Antibody Fv variants against steroid Delta-isomerase

Our target is bacterial steroid Delta-isomerase.

Target sequence: MPDPVRMEAAVHEYVAAFADGSPERVAALFAEDATVEDPVGTPPHVGREAILVFYAESMKTGAKLTLEGPVRLTADHAVFPFSVHLHWEGSDKRVDVIDTFRFNENNQIIEMRAYFGPLNMHGFA

Starting binder: VH: QVQLVQSGAEVKKPGASVKVSCKAFGYTFFFSNIHWVRQAPGQGLEWVGWINPISGKTRYAQKFQGRVTMTRDTSISTAYMELSRLRSDDTAVYYCARSPFFLMRIFPSWGQGTMVTVSS VL: DIQMTQSPSSVSASVGDRVTIACQASQYIDDDLNWYQQRPGKAPQLLIYKASYLQSGVPSRFSGSGSGTDFTLTINSLQPEDFATYYCQQLYDKTLTFGGGTKLEIK

Computed backbone of the complex, before any changes:
Amino acid sequence: MPDPVRMEAAVHEYVAAFADGSPERVAALFAEDATVEDPVGTPPHVGREAILVFYAESMKTGAKLTLEGPVRLTADHAVFPFSVHLHWEGSDKRVDVIDTFRFNENNQIIEMRAYFGPLNMHGFA
Amino acid sequence: QVQLVQSGAEVKKPGASVKVSCKAFGYTFFFSNIHWVRQAPGQGLEWVGWINPISGKTRYAQKFQGRVTMTRDTSISTAYMELSRLRSDDTAVYYCARSPFFLMRIFPSWGQGTMVTVSS
Amino acid sequence: DIQMTQSPSSVSASVGDRVTIACQASQYIDDDLNWYQQRPGKAPQLLIYKASYLQSGVPSRFSGSGSGTDFTLTINSLQPEDFATYYCQQLYDKTLTFGGGTKLEIK
């Protein structure tokens, strides 16, 4: 089983990596064969290289994350609410998101899912 | 598994219009733009335009301005491209292609193509 | 519009050969360039995105390089199934454009 202290630390490292603008720090949290479904309902990014590219593109918007409540922990999941603040197509945007991280025995993320839809996207219309 | 399924082949006379449909499966329709790309027989790929399924916003290549209209029906996950005042050089296979509406600019999914033949 | 120039327009090569296809943009496009493979009678398939990243399921004998205006697709150890037409595409501008294509013929 993954370690709950390390699972919570991974959430804080994820947020810190965006603050630093480092997609490499985000990718390092993932297993080699991990998936990122962002948002849920879209084809996932598969493997650490595809995940790195996805987060690099995301960070070009200047995206910064703010935790909006405590991290919830299960035996192998971390689940957390946050907002994303970014600049896109000439103006500032906000997306309100819940992520789920599922961890392997080595405390690496093997599955990330981001929950949001059009009503959670502010400034895009 | 993402799939884009297009309507069947069309034969039209010059001056007519054609409307091609593209039904999406395997993803949440409003999270991707639908692009239209055509290919005349023996020729290369030519971008026609795109539609954002949430807003209905479109952008068309200059060549098609005033002759093309792209629409969508989100209730059936379907995009449409209508080309009017057809002429013989509009004879082509018309593809729809999915692009993430946000962040990644890639066309990872294409429809099977719709042959439109314009002949007198 | 940003013009995309591919060279050569066709190439003949043998199985096992290394083939290089060039694509040049008429202006700066960063790394916003994709490569597609189109087999006869089929829709195009994405091979490479952001100039150098392989799409899932694409064999490692394909590679892409370049940024700015000059880009290259390389196929190492050509296989019979690589017999197709290859297109580059820029996605930097709000109007998207393709290169004219490169037809790869065996023998």

Every structure and outcome here is a computer's prediction, not a laboratory measurement.

We begin with Leu103Pro and Met104Phe, in CDR3 of the heavy chain (HC), numbering each chain sequentially. According to the prediction, the pair makes the binder worse at holding the target. The proline keeps leucine's contacts with target Phe54 and Ser58 and adds Glu57. The phenylalanine keeps methionine's contacts with target Val53, Phe54 and Glu57 and adds His45. These contacts don't explain the loss, and the starting design remains our baseline.

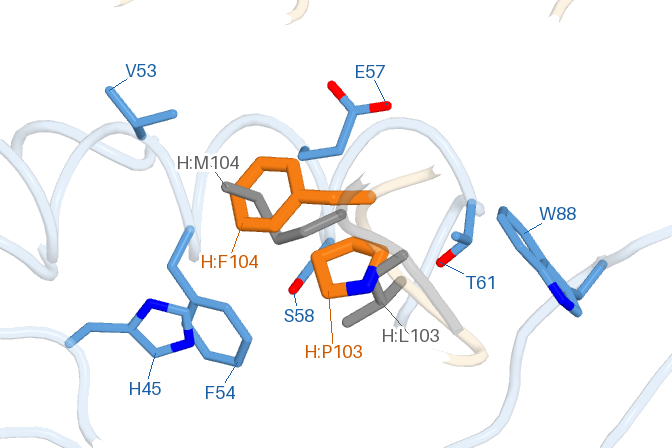
HC Leu103Pro and Met104Phe beside target Val53, Phe54, Glu57 and Ser58, with old side chains gray, new ones orange and target residues blue. In every panel, a dashed line is a polar contact in that particular model; only those that persist from model to model count as bonds in the text.

The next mutant combines HC Thr28Ile with Asp31Leu on the light chain (LC), both in CDR1. With these included, the binder is expected to fall far short of the baseline. HC Thr28 hydrogen-bonds to the backbone of target Gly41, while LC Asp31 only grazes target Lys60. The mutant cannot be placed reliably on the target. Losing threonine's hydroxyl is a plausible cause, though neither mutation is tested alone.

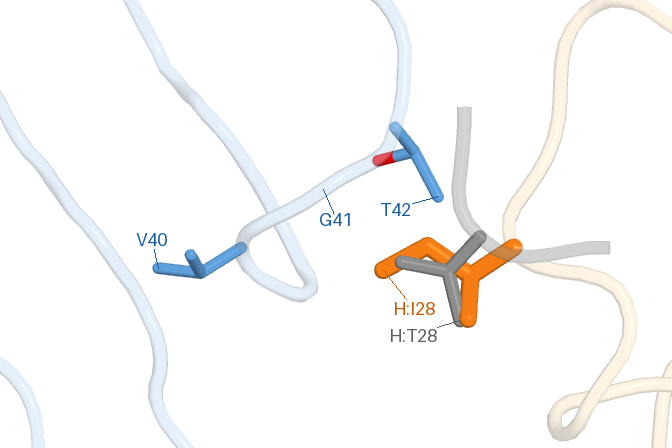
HC Thr28Ile beside target Val40, Gly41 and Thr42.

Following HC Phe102Pro, in CDR3, the target is predicted to be bound far more weakly than by the baseline. The phenylalanine rests against target Leu86, Trp88 and Phe124, and with proline no dependable binding position emerges. Proline's small ring probably cannot cover this hydrophobic patch.

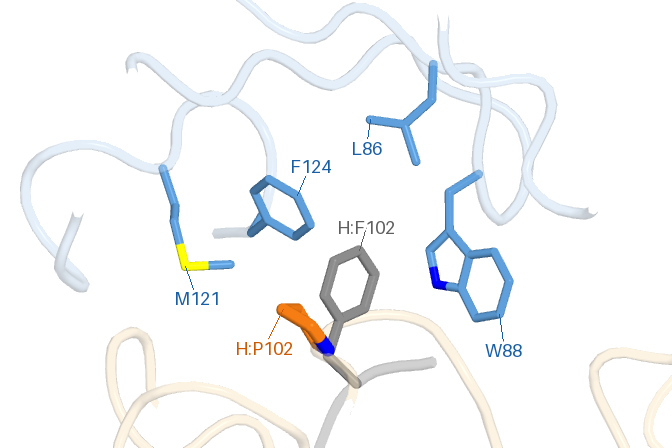
HC Phe102Pro with target Leu86, Trp88 and Phe124.

With HC Phe31Met introduced in CDR1, the computed affinity falls below the baseline's. The original ring lies among target Pro39, Thr42, Phe116, Gly117 and Pro118, whereas the mutant's placement is uncertain. Methionine is hydrophobic too, which suggests that this site favors a flat, rigid shape.

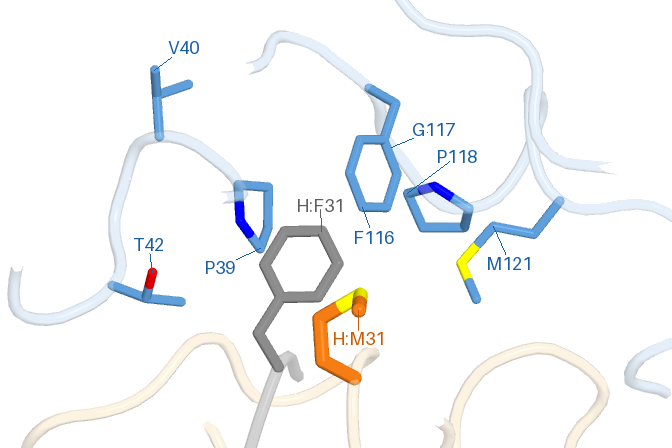
HC Phe31Met among target Pro39, Thr42, Phe116 and Pro118.

Now take HC Ser55Phe, in CDR2: a predicted improvement on the baseline. Serine has no consistent partner, but phenylalanine reaches target Phe124 and Ala125, and neighboring HC Ile54 gains contact with target Met121. The likely benefit is more buried nonpolar surface. This mutant becomes the baseline.

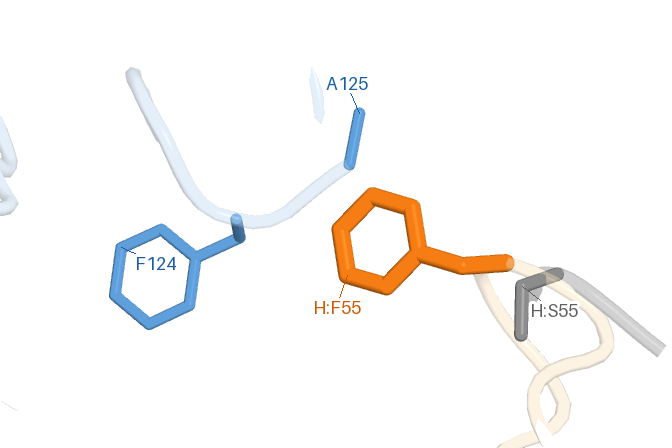
HC Ser55Phe beside target Phe124 and Ala125.

On this background, the prediction says that HC Phe102Pro makes the binder far worse at holding the target. Proline keeps target Trp88 but loses Phe124. Elsewhere, HC Met104 leaves target Val53, the salt bridge to target Lys60 passes from LC Asp30 to LC Asp32, and HC Arg59 pairs with target Glu89. The new charge pairs apparently cannot make up for lost packing, so we keep phenylalanine.

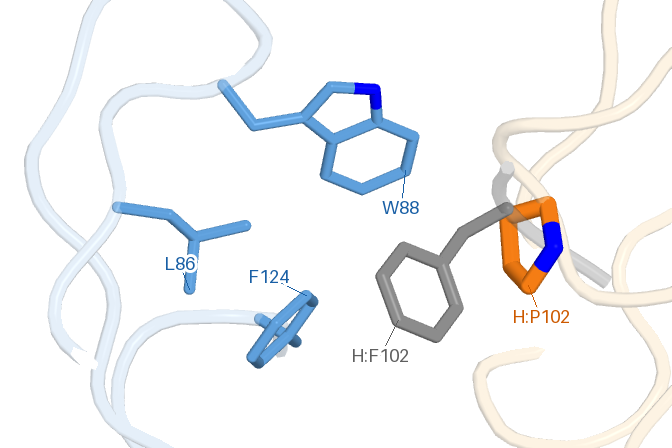
HC Phe102Pro near target Leu86, Trp88 and Phe124.

With HC Leu103Pro as its only new mutation, the binder is expected to outbind the baseline. Proline retains target Phe54 and Ser58 and adds Glu57. HC Phe101 gains target Phe124, and HC Phe102 gains target Ser58 and Thr61, although HC Met104 loses target Phe54. Proline may be settling the loop into a better shape. That casts suspicion on HC Met104Phe in our first mutant, though the backgrounds differ. We carry the proline forward.

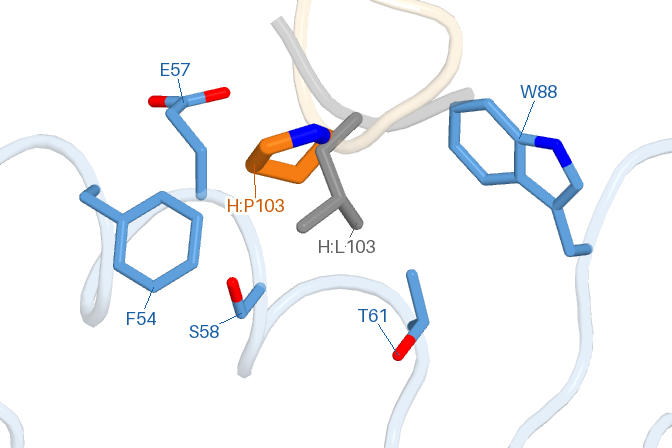
HC Leu103Pro against target Phe54, Glu57 and Ser58.

Following HC Met104Val, modelled binding is weaker than the baseline's. Both side chains touch target Val53 and Glu57, and HC Lys57 even gains a salt bridge to target Glu89, so the contacts offer no explanation. Perhaps short, branched valine fits this helix less closely than flexible methionine.

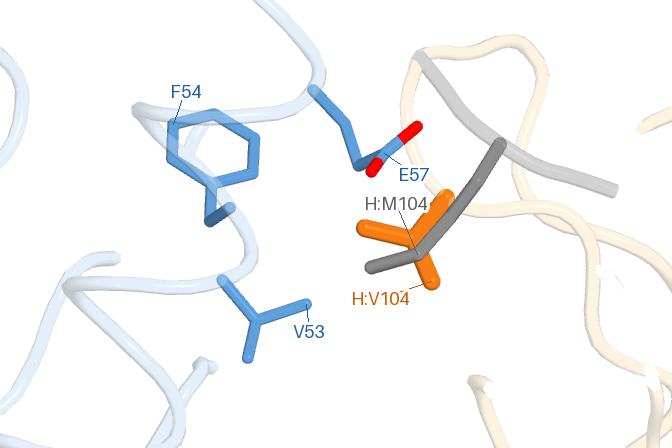
HC Met104Val beside target Val53, Phe54 and Glu57.

With HC Met104Asn instead, predicted affinity drops far below the baseline's. Methionine lies against target Val53 and Glu57, but the asparagine mutant has no trustworthy arrangement to inspect. A short polar amide is probably a poor substitute in this nonpolar packing. Methionine stays.

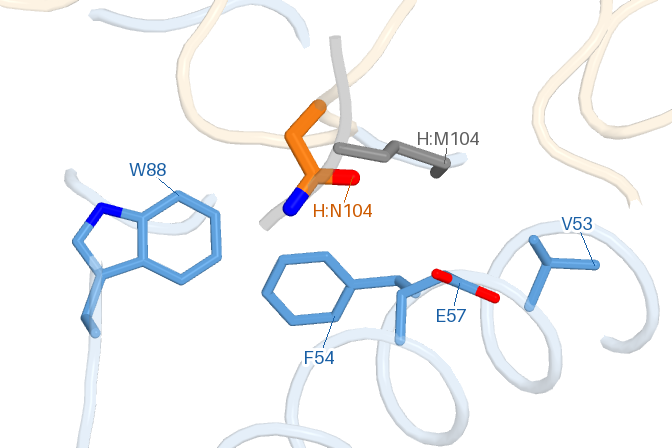
HC Met104Asn laid onto the baseline's pose, near target Val53, Phe54 and Glu57.

Next come HC Phe101Met in CDR3 and LC Lys50Leu in CDR2: essentially no predicted change from the baseline. Methionine keeps target Met121 but loses Phe124, which HC Phe102 picks up while leaving target Ser58, Thr61 and Leu86. Leucine still touches target Glu57, but gives up both the salt bridge to it and an unfavorable approach to positively charged target Lys60. Gains and losses may cancel, and we keep neither mutation.

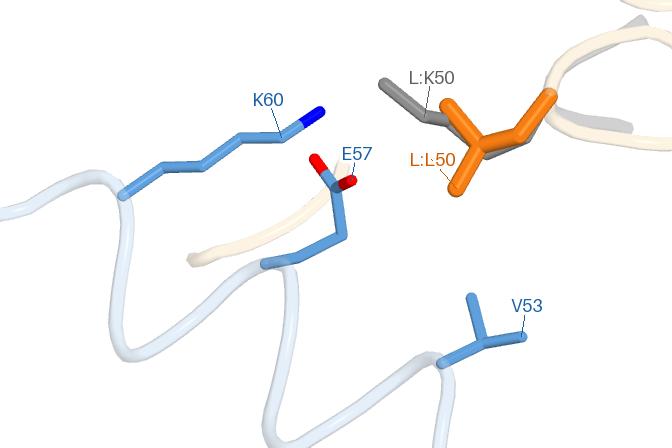
LC Lys50Leu near target Val53, Glu57 and Lys60.

According to the prediction, HC Phe30Ile in CDR1 together with HC Pro103Phe makes the binder better at holding the target. Isoleucine preserves the contact with target Pro118. The new phenylalanine keeps target Phe54, Glu57 and Ser58 and extends to Thr61, Leu86 and Trp88. Beside it, HC Phe102 shifts from target Ser58, Thr61 and Leu86 to Phe116, Met121 and Phe124. Filling the space between the target's helix and strand plausibly helps, but we cannot credit either mutation alone. Both enter the baseline.

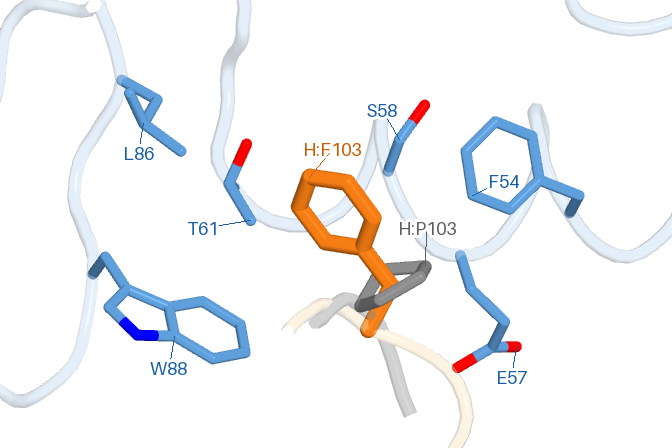
HC Pro103Phe among target Phe54, Ser58, Thr61, Leu86 and Trp88.

As long as HC Ile30Val and HC Phe102Val are included, the binder is expected to trail this baseline by a wide margin. HC Val30 loses target Pro118, which HC Phe31 takes up. HC Val102 retains target Trp88 but loses Phe116, Met121 and Phe124. Both valines are hydrophobic, so insufficient reach is the likelier problem. The baseline stands.

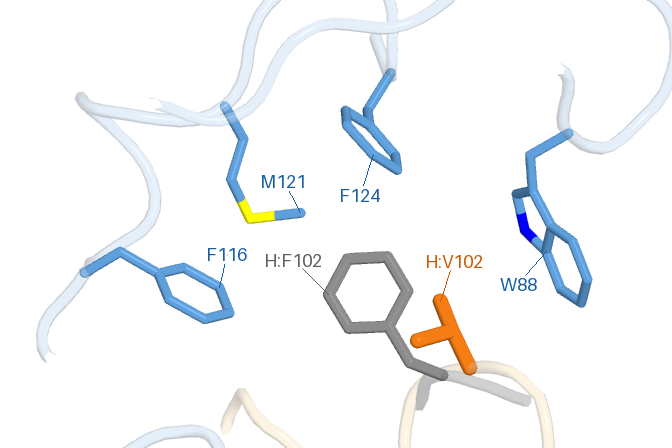
HC Phe102Val with target Trp88, Phe116, Met121 and Phe124.

With LC Asp31Arg introduced, computed affinity holds about steady. Aspartate sits near the like charge of target Glu57, and arginine removes that repulsion without finding a lasting partner. Meanwhile HC Tyr27 replaces HC Arg98 against target Pro43, HC Trp50 gains target Trp88 and Glu89, and HC Phe101 loses target Met121 and Phe124. These exchanges seem to balance, and we keep aspartate.

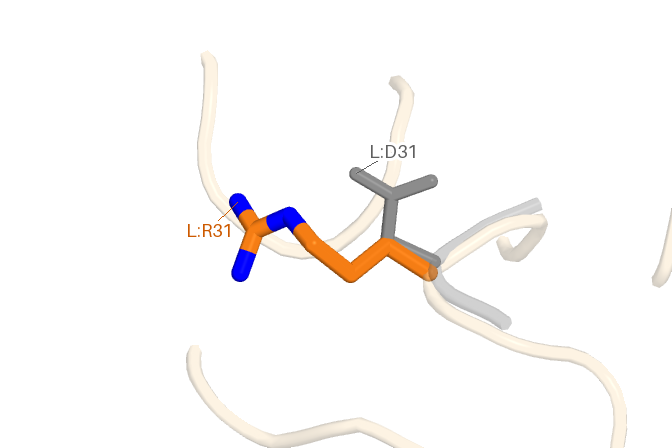
LC Asp31Arg, with the old binder laid onto the new pose and no target residue close enough to draw.

Following HC Phe31Ile and HC Phe101Ile, the target is predicted to be bound far less well than by the baseline. HC Phe31 meets target Pro39, Thr42, Phe116 and Gly117, and HC Phe101 meets target Met121 and Phe124. With both replaced, no convincing complex emerges. The earlier methionine mutants hint that HC position 31 is the more sensitive, but this pair cannot settle that.

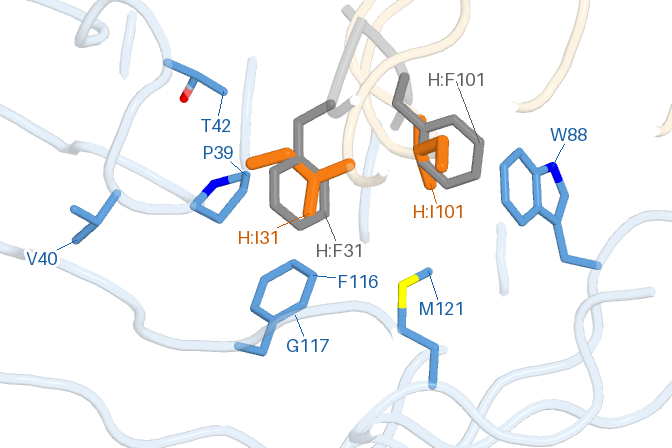
HC Phe31Ile and Phe101Ile near target Pro39, Thr42, Phe116 and Met121.

The best design of the series therefore carries HC Phe30Ile, Ser55Phe and Leu103Phe. It has a confidently modelled interface and is predicted to bind far better than the start.

Its sequence: VH: QVQLVQSGAEVKKPGASVKVSCKAFGYTFIFSNIHWVRQAPGQGLEWVGWINPIFGKTRYAQKFQGRVTMTRDTSISTAYMELSRLRSDDTAVYYCARSPFFFMRIFPSWGQGTMVTVSS VL: DIQMTQSPSSVSASVGDRVTIACQASQYIDDDLNWYQQRPGKAPQLLIYKASYLQSGVPSRFSGSGSGTDFTLTINSLQPEDFATYYCQQLYDKTLTFGGGTKLEIK

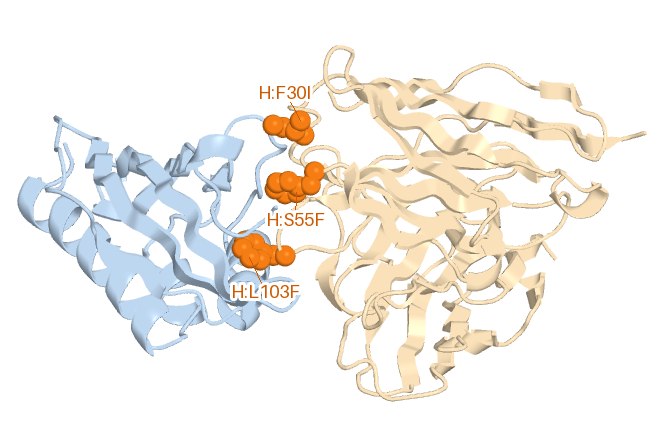
The whole final complex, with the target pale blue, the binder pale orange and side chains that differ from the start as orange spheres.

So what does this target want? The predictions favor broad hydrophobic packing, led by heavy-chain aromatic rings. HC Phe31 sits between the target loops bearing Pro39 and Phe116, HC Phe55 covers target Phe124 and Ala125, and HC Phe102 spans target Trp88 and Phe124. At HC position 103, proline improves on leucine, while the best design has a phenylalanine reaching from target Phe54 to Trp88. Around these rings, the predictions favor flexible, nonpolar HC Met104 against the helix and, less certainly, hydrogen bonding from HC Thr28 to target Gly41. Isoleucine suffices at HC position 30.

They disfavor giving up the ring at HC position 31 or 102, and putting a short or polar residue at HC position 104. The light-chain charge changes tried near target Glu57 and Lys60 show no predicted benefit, and extra salt bridges elsewhere do not appear to compensate for smaller side chains in HC CDR3.